Tuning a Helical Minibinder for a tRNA Methyltransferase

The target is the tRNA (adenine(22)-N(1))-methyltransferase of Christensenella, or possibly one domain of it: MKEKLSQRMRAIIEMAGKGKTAADIGCDHGMVAQALIREGLADRVIACDISEKSLQKTIDLARQNGWSDQLDARCGDGLSRLTEDEADVIIIAGMGGLLIRQILAQNIRVAQSAKKLVLVPHGSEYELRSFLFGNGFTIVDEDIVREGDHYYQLICAAKGREYCGDELQLMFGRRLLEKNEPLFRQYLKNRDSEFKNIIENARQGKNTEAYRKELSVLRERIREVLICRN

The starting binder has 77 residues: SEEDLRMRAQLKFILRVLFDKLHEILLQISAVKKKGDSEENKKTMKELLDIFDKYADAYNKTLKKYNEVEEKIKRQQ

The two are predicted to dock like this:
């Protein structure tokens, strides 16, 4: 029964899949770690958080729910407390894309050693995708979920070679664009409307022609995706 | 050269950060417009437009440099 999981947490654990050891970076309250253990998707979770107080919440959750023996709690920044090949999947969620990029870059060999990364950026998805392709990763799956008024892109990466110089694919994801499912289409419509308003507002500033042109090109490409039928 | 390829990548990263910052500022401008034309809102709007213009200038300068490096790389091919 998965009724207590948020849509975002459910998507995370489904993308993570079954393995031996999962690393939950920035684990905060430990709900993802507990879900992985409870559903038999991991035998052991390494929970990392820079805050001792936040990490203690995960420790308390494991004690209260009987999975303390499957928890390995480590206080540290990003991936600094992991070693190569220690985790099958590394999960980084609830952070901006630029911070995720920094976390991966600071310990790139650890990041590349995992069978996959499950990344849930809070913005800056373009920069995160560009970083992944530039640093020995391929994107093997993508998903999108909505919680309240917010859309969350999920990115599953693995060690590999892939090049993408396409602005739309870096911003929205090749796999999400190809799937073109109803939730993603609504997200694109919202982004197109936002870009329209941004173009109008940018006319009040100085020297905005290049910026407005880039937005207009993006809007044309979004509209092309939206008129395509699956 | 490899130096030119590294410079292109650095400039592209900066361009994307500036693009996102301009986007954020313009969203704030849109939000202030919805609140009406109080004196406080007019002051906030002026501050936002001043900040926007500074980032737009940085964006344009960076874009010019990016295009120069891109042309240099194309001539090497």
């Amino acid at each position: 029964m998965k009724e207590k999981l948020s849509q975002r947490m459910r998507a995370i654990i489904e993308m993570a899949g079954k393995g031996k050891t999962a690393a939950d970076i920035g684990c905060d309250h430990g709900m993802v770690a507990q879900a992985l253990i409870r559903e038999g998707l991991a035998d052991r979770v390494i929970a990392c958080d820079i805050s001792e107080k936040s990490l203690q919440k995960t420790i308390d959750l494991a004690r209260q729910n009987g999975w303390s023996d499957q928890l390995d709690a480590r206080c540290g920044d990003g991936l600094s407390r992991l070693t190569e090949d220690e985790a099958d999947v590394i999960i980084i969620a609830g952070m901006g894309g630029l911070l995720i990029r920094q976390i991966l870059a600071q310990n790139i060999r650890v990041a590349q050693s995992a069978k996959k990364l499950v990344l849930v950026p809070h913005g800056s998805e373009y920069e995160l995708r560009s970083f992944l392709f530039g640093n020995g990763f391929t994107i093997v799956d993508e998903d999108i979920v909505r919680e309240g008024d917010h859309y969350y892109q999920l990115i599953c990466a693995a060690k590999g070679r892939e090049y993408c110089g396409d602005e739309l694919q870096l911003m929205f994801g090749r796999r999400l664009l190809e799937k073109n499912e109803p939730l993603f289409r609504q997200y694109l419509k919202n982004r197109d409307s936002e870009f329209k308003n941004i173009i109008e507002n940018a006319r009040q500033g100085k020297n905005t022609e290049a910026y407005r042109k880039e937005l207009s090109v993006l809007r044309e490409r979004i509209r092309e995706v939206l008129i395509c039928r699956n | 050269s490899e130096e030119d390829l590294r410079m292109r990548a650095q400039l592209k990263f900066i361009l994307r950060v500036l693009f996102d910052k301009l986007h954020e500022i313009l969203l704030q401008i849109s939000a202030v417009k919805k609140k009406g034309d109080s004196e406080e809102n007019k002051k906030t709007m002026k501050e936002l437009l001043d900040i926007f213009d500074k980032y737009a200038d940085a964006y344009n300068k960076t874009l010019k440099k990016y295009n120069e490096v891109e042309e240099k790389i194309k001539r090497q091919q």

The site is largely helical. On the target, Glu127, Glu167 and Glu214 form an acidic region near Tyr126, while Ile198, Ala202, Tyr211 and Leu215 offer a more nonpolar surface. The binder's first helix runs across both, and its second lies along the target's loop from Gly205 to Thr208. Nothing here has been assayed: all structures and effects on binding are computed.

The first round makes Leu22Glu+His23Asn, and the predicted effect on affinity is strongly detrimental. In the starting binder, Leu22 rests against the target's Tyr211, while His23 touches Phe195 and hydrogen-bonds to Glu194. The variant has no reliable bound structure. A carboxylate plausibly suits the tyrosine ring poorly, but either mutation could be responsible.

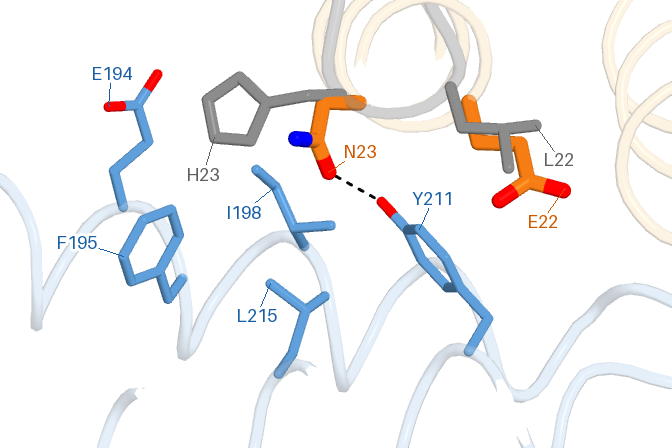
Leu22Glu+His23Asn near the target's Glu194, Phe195 and Tyr211, with old side chains in gray, new ones in orange and target residues in blue. Throughout, dashed lines are the polar contacts of just the one model drawn; some don't hold up in repeat predictions, and the text doesn't count them.

Consider next Leu22Ile+Leu26Gln. Relative to the starting design, predicted affinity is greatly lowered. The binder's Leu26 lies among the target's Ile198, Asn201, Ala202 and Tyr211, where a polar amide would probably shed water with little in return. The variant cannot be placed with confidence, so this remains an inference.

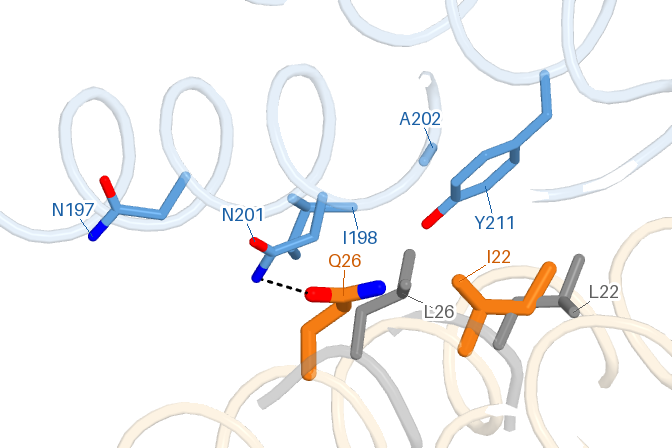
Leu22Ile+Leu26Gln beside the target's Ile198, Asn201, Ala202 and Tyr211.

The Leu27Ile+Tyr59Arg variant is thought to leave the binder far less able to bind. Its Leu27 ordinarily meets the target's Glu194 and Ile198, and its Tyr59 covers Ala210 and Tyr211 while hydrogen-bonding to Glu214. Arginine might pair with that glutamate, but it lacks the aromatic ring, and no dependable complex emerges.

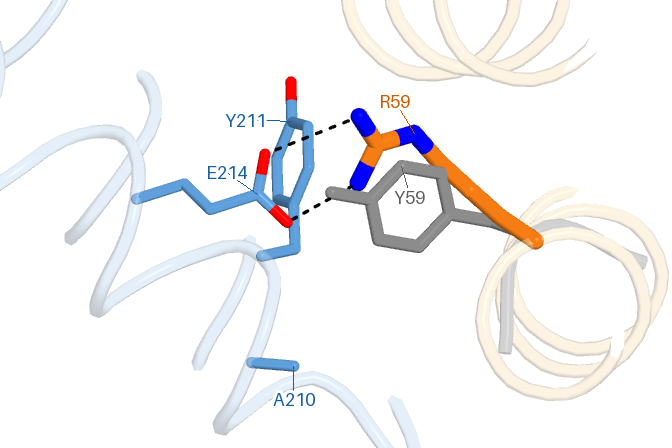
Tyr59Arg near the target's Ala210, Tyr211 and Glu214.

Following Arg16Phe+Asp53Asn, the modelled complex is much less stable. The binder's Arg16 forms salt bridges with the target's Glu167 and Glu214 and leans on Tyr126 and Glu127; phenylalanine retains only Tyr126. The binder's Tyr59 also loses its bond to Glu214. Since Asn53 holds the target's Lys206 just as aspartate does, position 16 is the likelier cause.

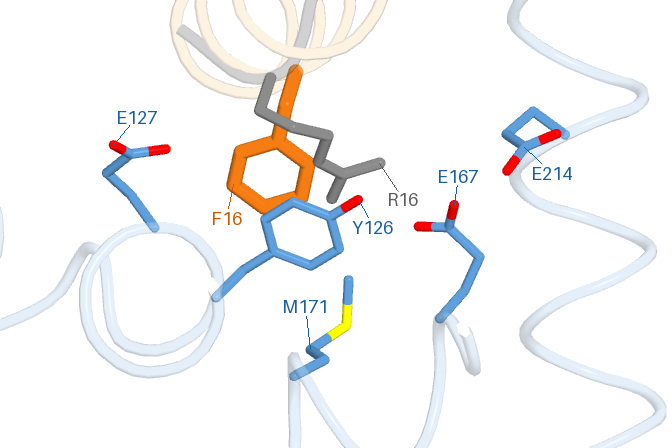
Arg16Phe among the target's Tyr126, Glu127, Glu167 and Glu214.

Phe19Arg+Tyr59Trp, assessed against the target, gives a large predicted loss in affinity. The binder's Phe19 and Tyr59 both contact the target's Tyr211, and Phe19 also reaches Glu214 and Leu215. Adding charge at one position and bulk at the other may disrupt this cluster, though the variant's placement is too uncertain to tell.

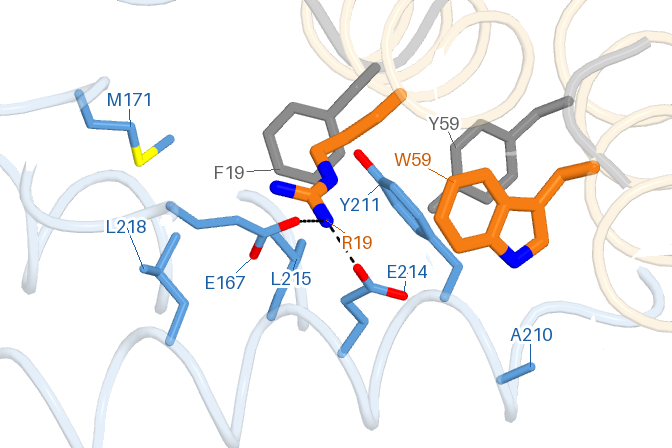
Phe19Arg+Tyr59Trp around the target's Ala210, Tyr211, Glu214 and Leu215.

For Lys12Asn+Leu27Tyr, the expected effect on affinity is severely detrimental. Asparagine cannot make the salt bridge that joins the binder's Lys12 to the target's Glu167, and tyrosine may fit poorly where Leu27 meets Glu194 and Ile198. No credible complex is available to test either idea.

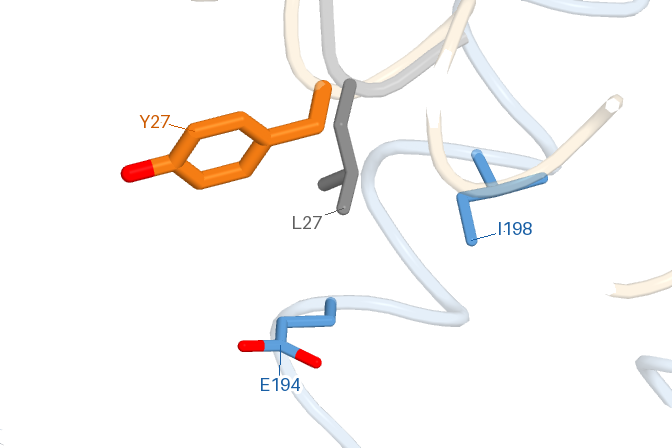
Leu27Tyr beside the target's Glu194 and Ile198.

Take Phe19Leu+Leu49Tyr. Compared with the starting binder, still the best design so far, computed affinity is lowered. The smaller Leu19 keeps the target's Tyr211 but no longer reaches Glu214 or Leu215, and the binder's Arg16 loses its salt bridge to Glu214. Tyr49 adds hydrogen bonds to the target's Gln204 and the Asn201 backbone, which apparently do not make up the difference.

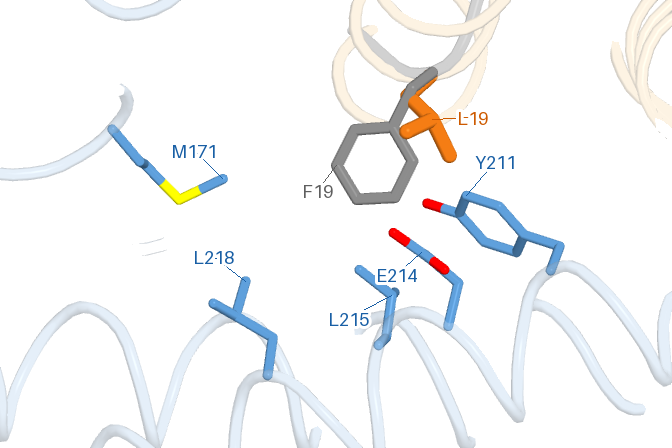
Phe19Leu near the target's Tyr211, Glu214 and Leu215.

Arg16Trp+Phe52Ala is predicted to leave the binder better able to bind. Trp16 gives up arginine's salt bridges but stays against the target's Tyr126 and Glu127 and extends to Met171. Its broad indole may cover this surface as the smaller phenylalanine could not. Ala52 abandons the phenyl ring's contacts with the target's Ala202, Gly205 and Thr208, while the binder's Phe19 now reaches Leu218 and its Ser30 hydrogen-bonds to Asn201. Neither mutation can be credited alone, and both are carried forward in the best design so far.

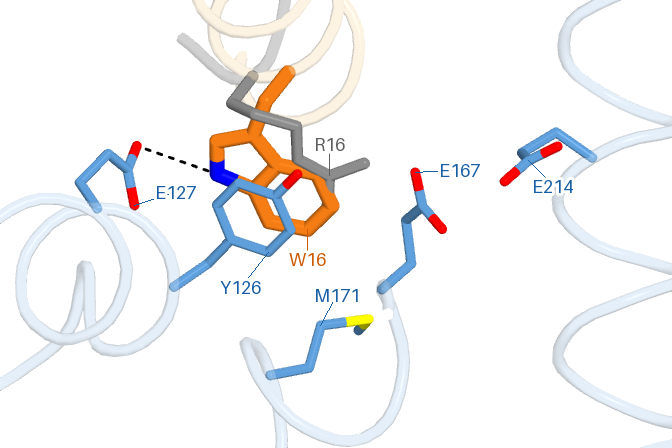
Arg16Trp among the target's Tyr126, Glu127, Glu167 and Met171.

After Asp20Val+Ser30Tyr, the complex is expected to be far less stable. Removing the binder's Asp20 should relieve repulsion from the target's Glu127, but valine only grazes that residue. Tyr30 presses on the target's Asn201 without serine's hydrogen bond, and the binder's Ile29 loses touch with Asn201, which suggests crowding.

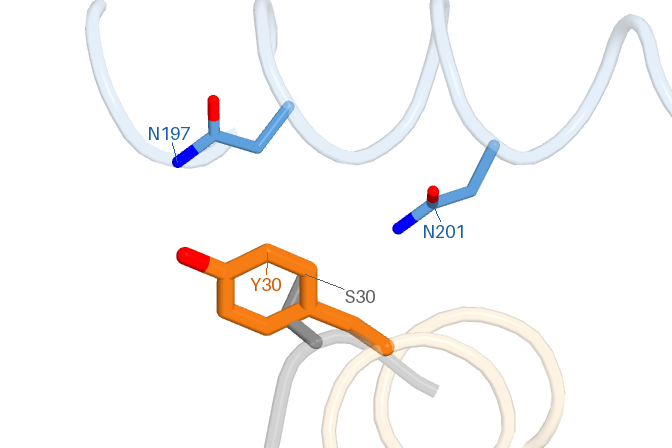
Ser30Tyr beside the target's Asn197 and Asn201.

Lys12Arg+Leu49Ile yields essentially no change in predicted affinity. Arg12 preserves lysine's salt bridge to the target's Glu167 and its hydrogen bond to the Gly165 backbone, while Ile49 touches Gln204 as leucine does. Similar chemistry gives similar contacts, and neither mutation is retained.

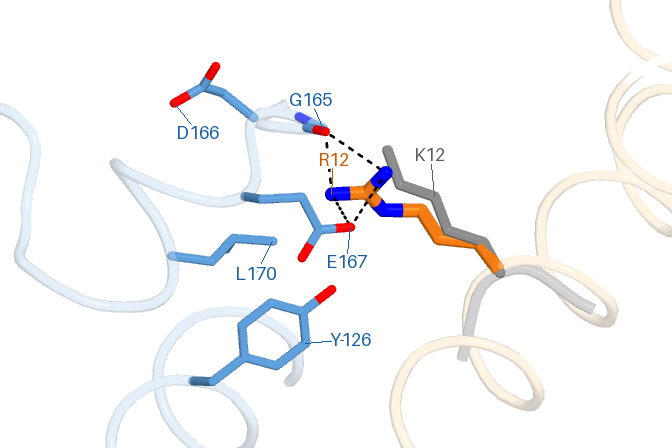
Lys12Arg near the target's Gly165 and Glu167.

The computed effect of Leu26Val+Leu63Asp on affinity is strongly detrimental. The binder's Leu63 scarcely reaches the target's Ala210, whereas Leu26 is well enclosed. The shorter valine may underfill the space between the target's Ile198 and Tyr211, although aspartate could also disturb the binder's own fold. The variant has no convincing bound position.

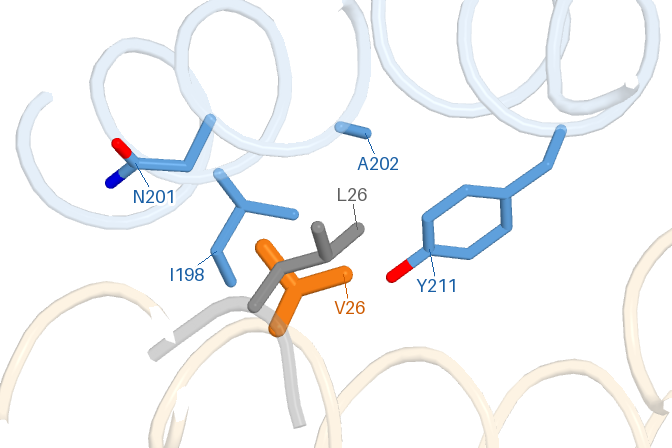
Leu26Val among the target's Ile198, Asn201, Ala202 and Tyr211.

Now consider Ala56Val+Asn60Ser. Against the best design so far, modelled affinity falls sharply. The binder's Ala56 sits against the target's Asn207 and Thr208, and Asn60 hydrogen-bonds to the Asn207 backbone. Valine may crowd this loop and serine may fall short of it, but no trustworthy structure shows either effect.

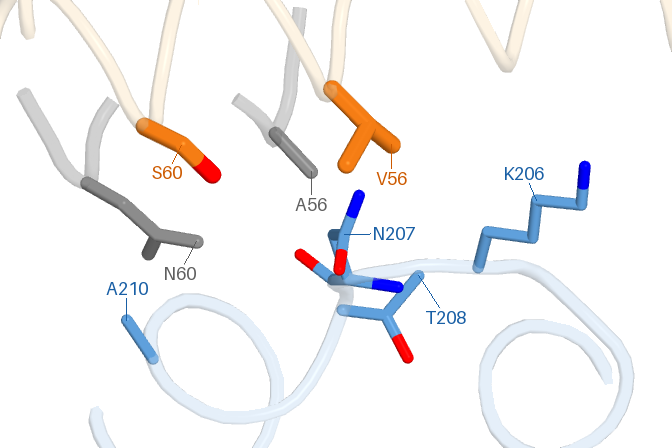
Ala56Val+Asn60Ser along the target's Lys206, Asn207 and Thr208.

The Leu26Thr+Ser30Thr variant is expected to be much less able to bind. Thr30 preserves the hydrogen bond to the target's Asn201. Thr26, however, keeps only Ile198 and Ala202, losing Asn201 and Tyr211. With the glutamine and valine variants, this suggests that position 26 needs both the length and the nonpolar character of leucine.

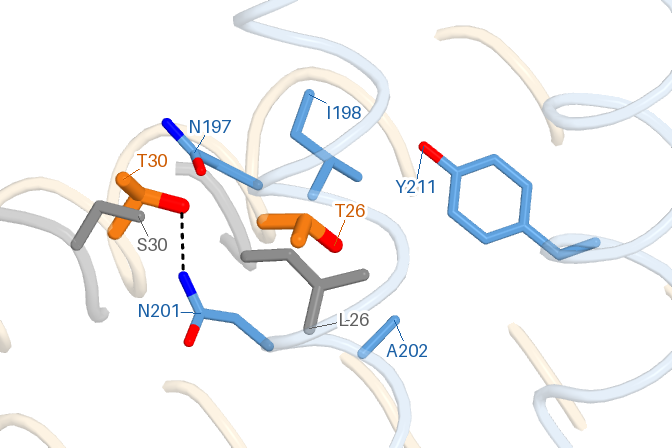
Leu26Thr+Ser30Thr near the target's Ile198, Asn201, Ala202 and Tyr211.

With Lys33Glu+Leu63Glu, the predicted complex is far less stable. The hydrogen bond from binder position 33 shifts from the target's Asn201 to Gln204, and Glu63 remains at the fringe of Ala210. These modest changes do not explain so large a loss, though added negative charge may be unwelcome near an acidic site.

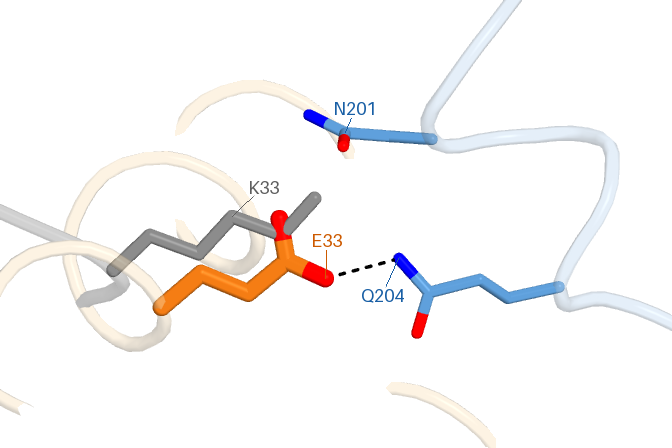
Lys33Glu beside the target's Asn201 and Gln204.

Lys12His+Asp57Asn produces no appreciable change in computed affinity. His12 leaves the target's Gly165 and Glu167 to contact and hydrogen-bond with Tyr126, so the salt bridge appears replaceable. Asn57 gains a hydrogen bond to the target's Asn207 as the binder's Asp53 loses one. The best design so far stands.

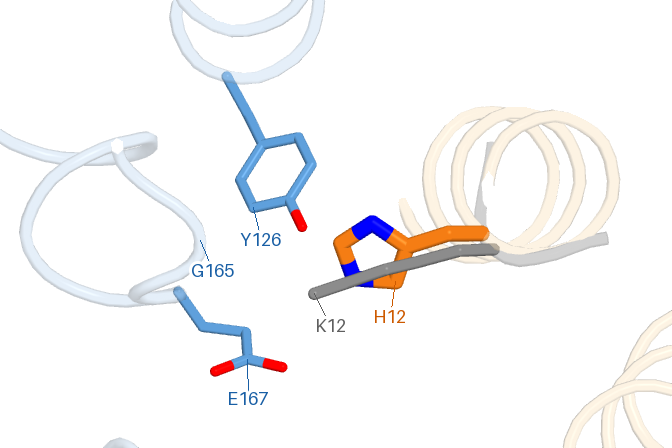
Lys12His near the target's Tyr126, Gly165 and Glu167.

For His23Ala+Asp53Asn, the predicted effect on affinity is beneficial. Ala23 surrenders histidine's contacts with the target's Glu194 and Phe195, but its backbone still hydrogen-bonds to Tyr211. Asn53 keeps the target's Lys206 while losing Gly205 and Asn207. Elsewhere, the binder's Phe13 and Val17 gain contact with Leu98, and the Val17 backbone bonds to Glu127. A smaller residue at 23 may let the helix settle differently, or removing a negative charge may help. Asp53Asn also appeared in a much poorer variant, so its own contribution is unresolved. Both mutations are kept.

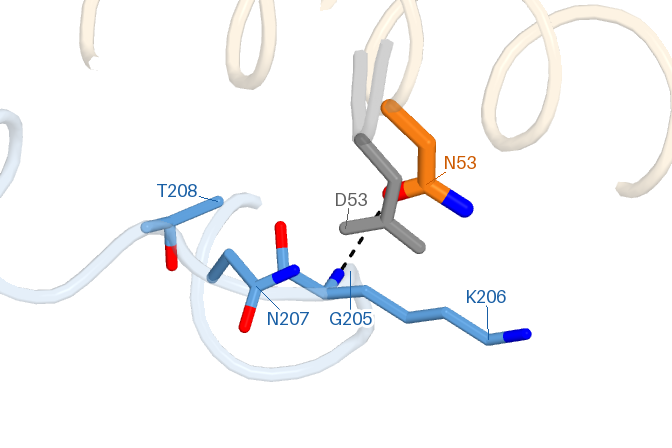
Asp53Asn beside the target's Gly205, Lys206 and Asn207.

The best design overall carries Arg16Trp+His23Ala+Phe52Ala+Asp53Asn and is predicted to bind far better than the starting binder. In its confidently modelled interface, Trp16 also hydrogen-bonds to the target's Tyr126 and Glu167. Its sequence is: SEEDLRMRAQLKFILWVLFDKLAEILLQISAVKKKGDSEENKKTMKELLDIANKYADAYNKTLKKYNEVEEKIKRQQ

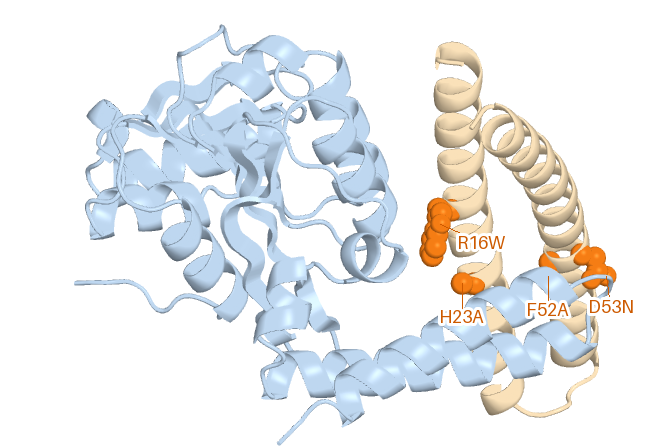
The whole final complex, with the target in pale blue, the binder in pale orange and side chains that differ from the start as orange spheres.

For this target, the predictions favor a largely nonpolar first helix face: tryptophan at binder position 16 against the target's Tyr126 and Met171, phenylalanine at 19 reaching Leu215 and Leu218, and leucine at 26 between Ile198 and Tyr211. The binder's Leu22, Leu27 and Tyr59 complete this surface. Around it, they favor retaining the binder's Ser30 and Lys33 at the target's Asn201, and Asn53, Ala56 and Asn60 along the loop. Alanine is accommodated at binder positions 23 and 52, and position 12 accepts lysine, arginine or histidine. Because every mutation was tried in a pair, these preferences are provisional, but the predictions argue against smaller or polar residues at 19 and 26, added bulk at 30 and 56, and new acidic side chains at 22, 33 and 63.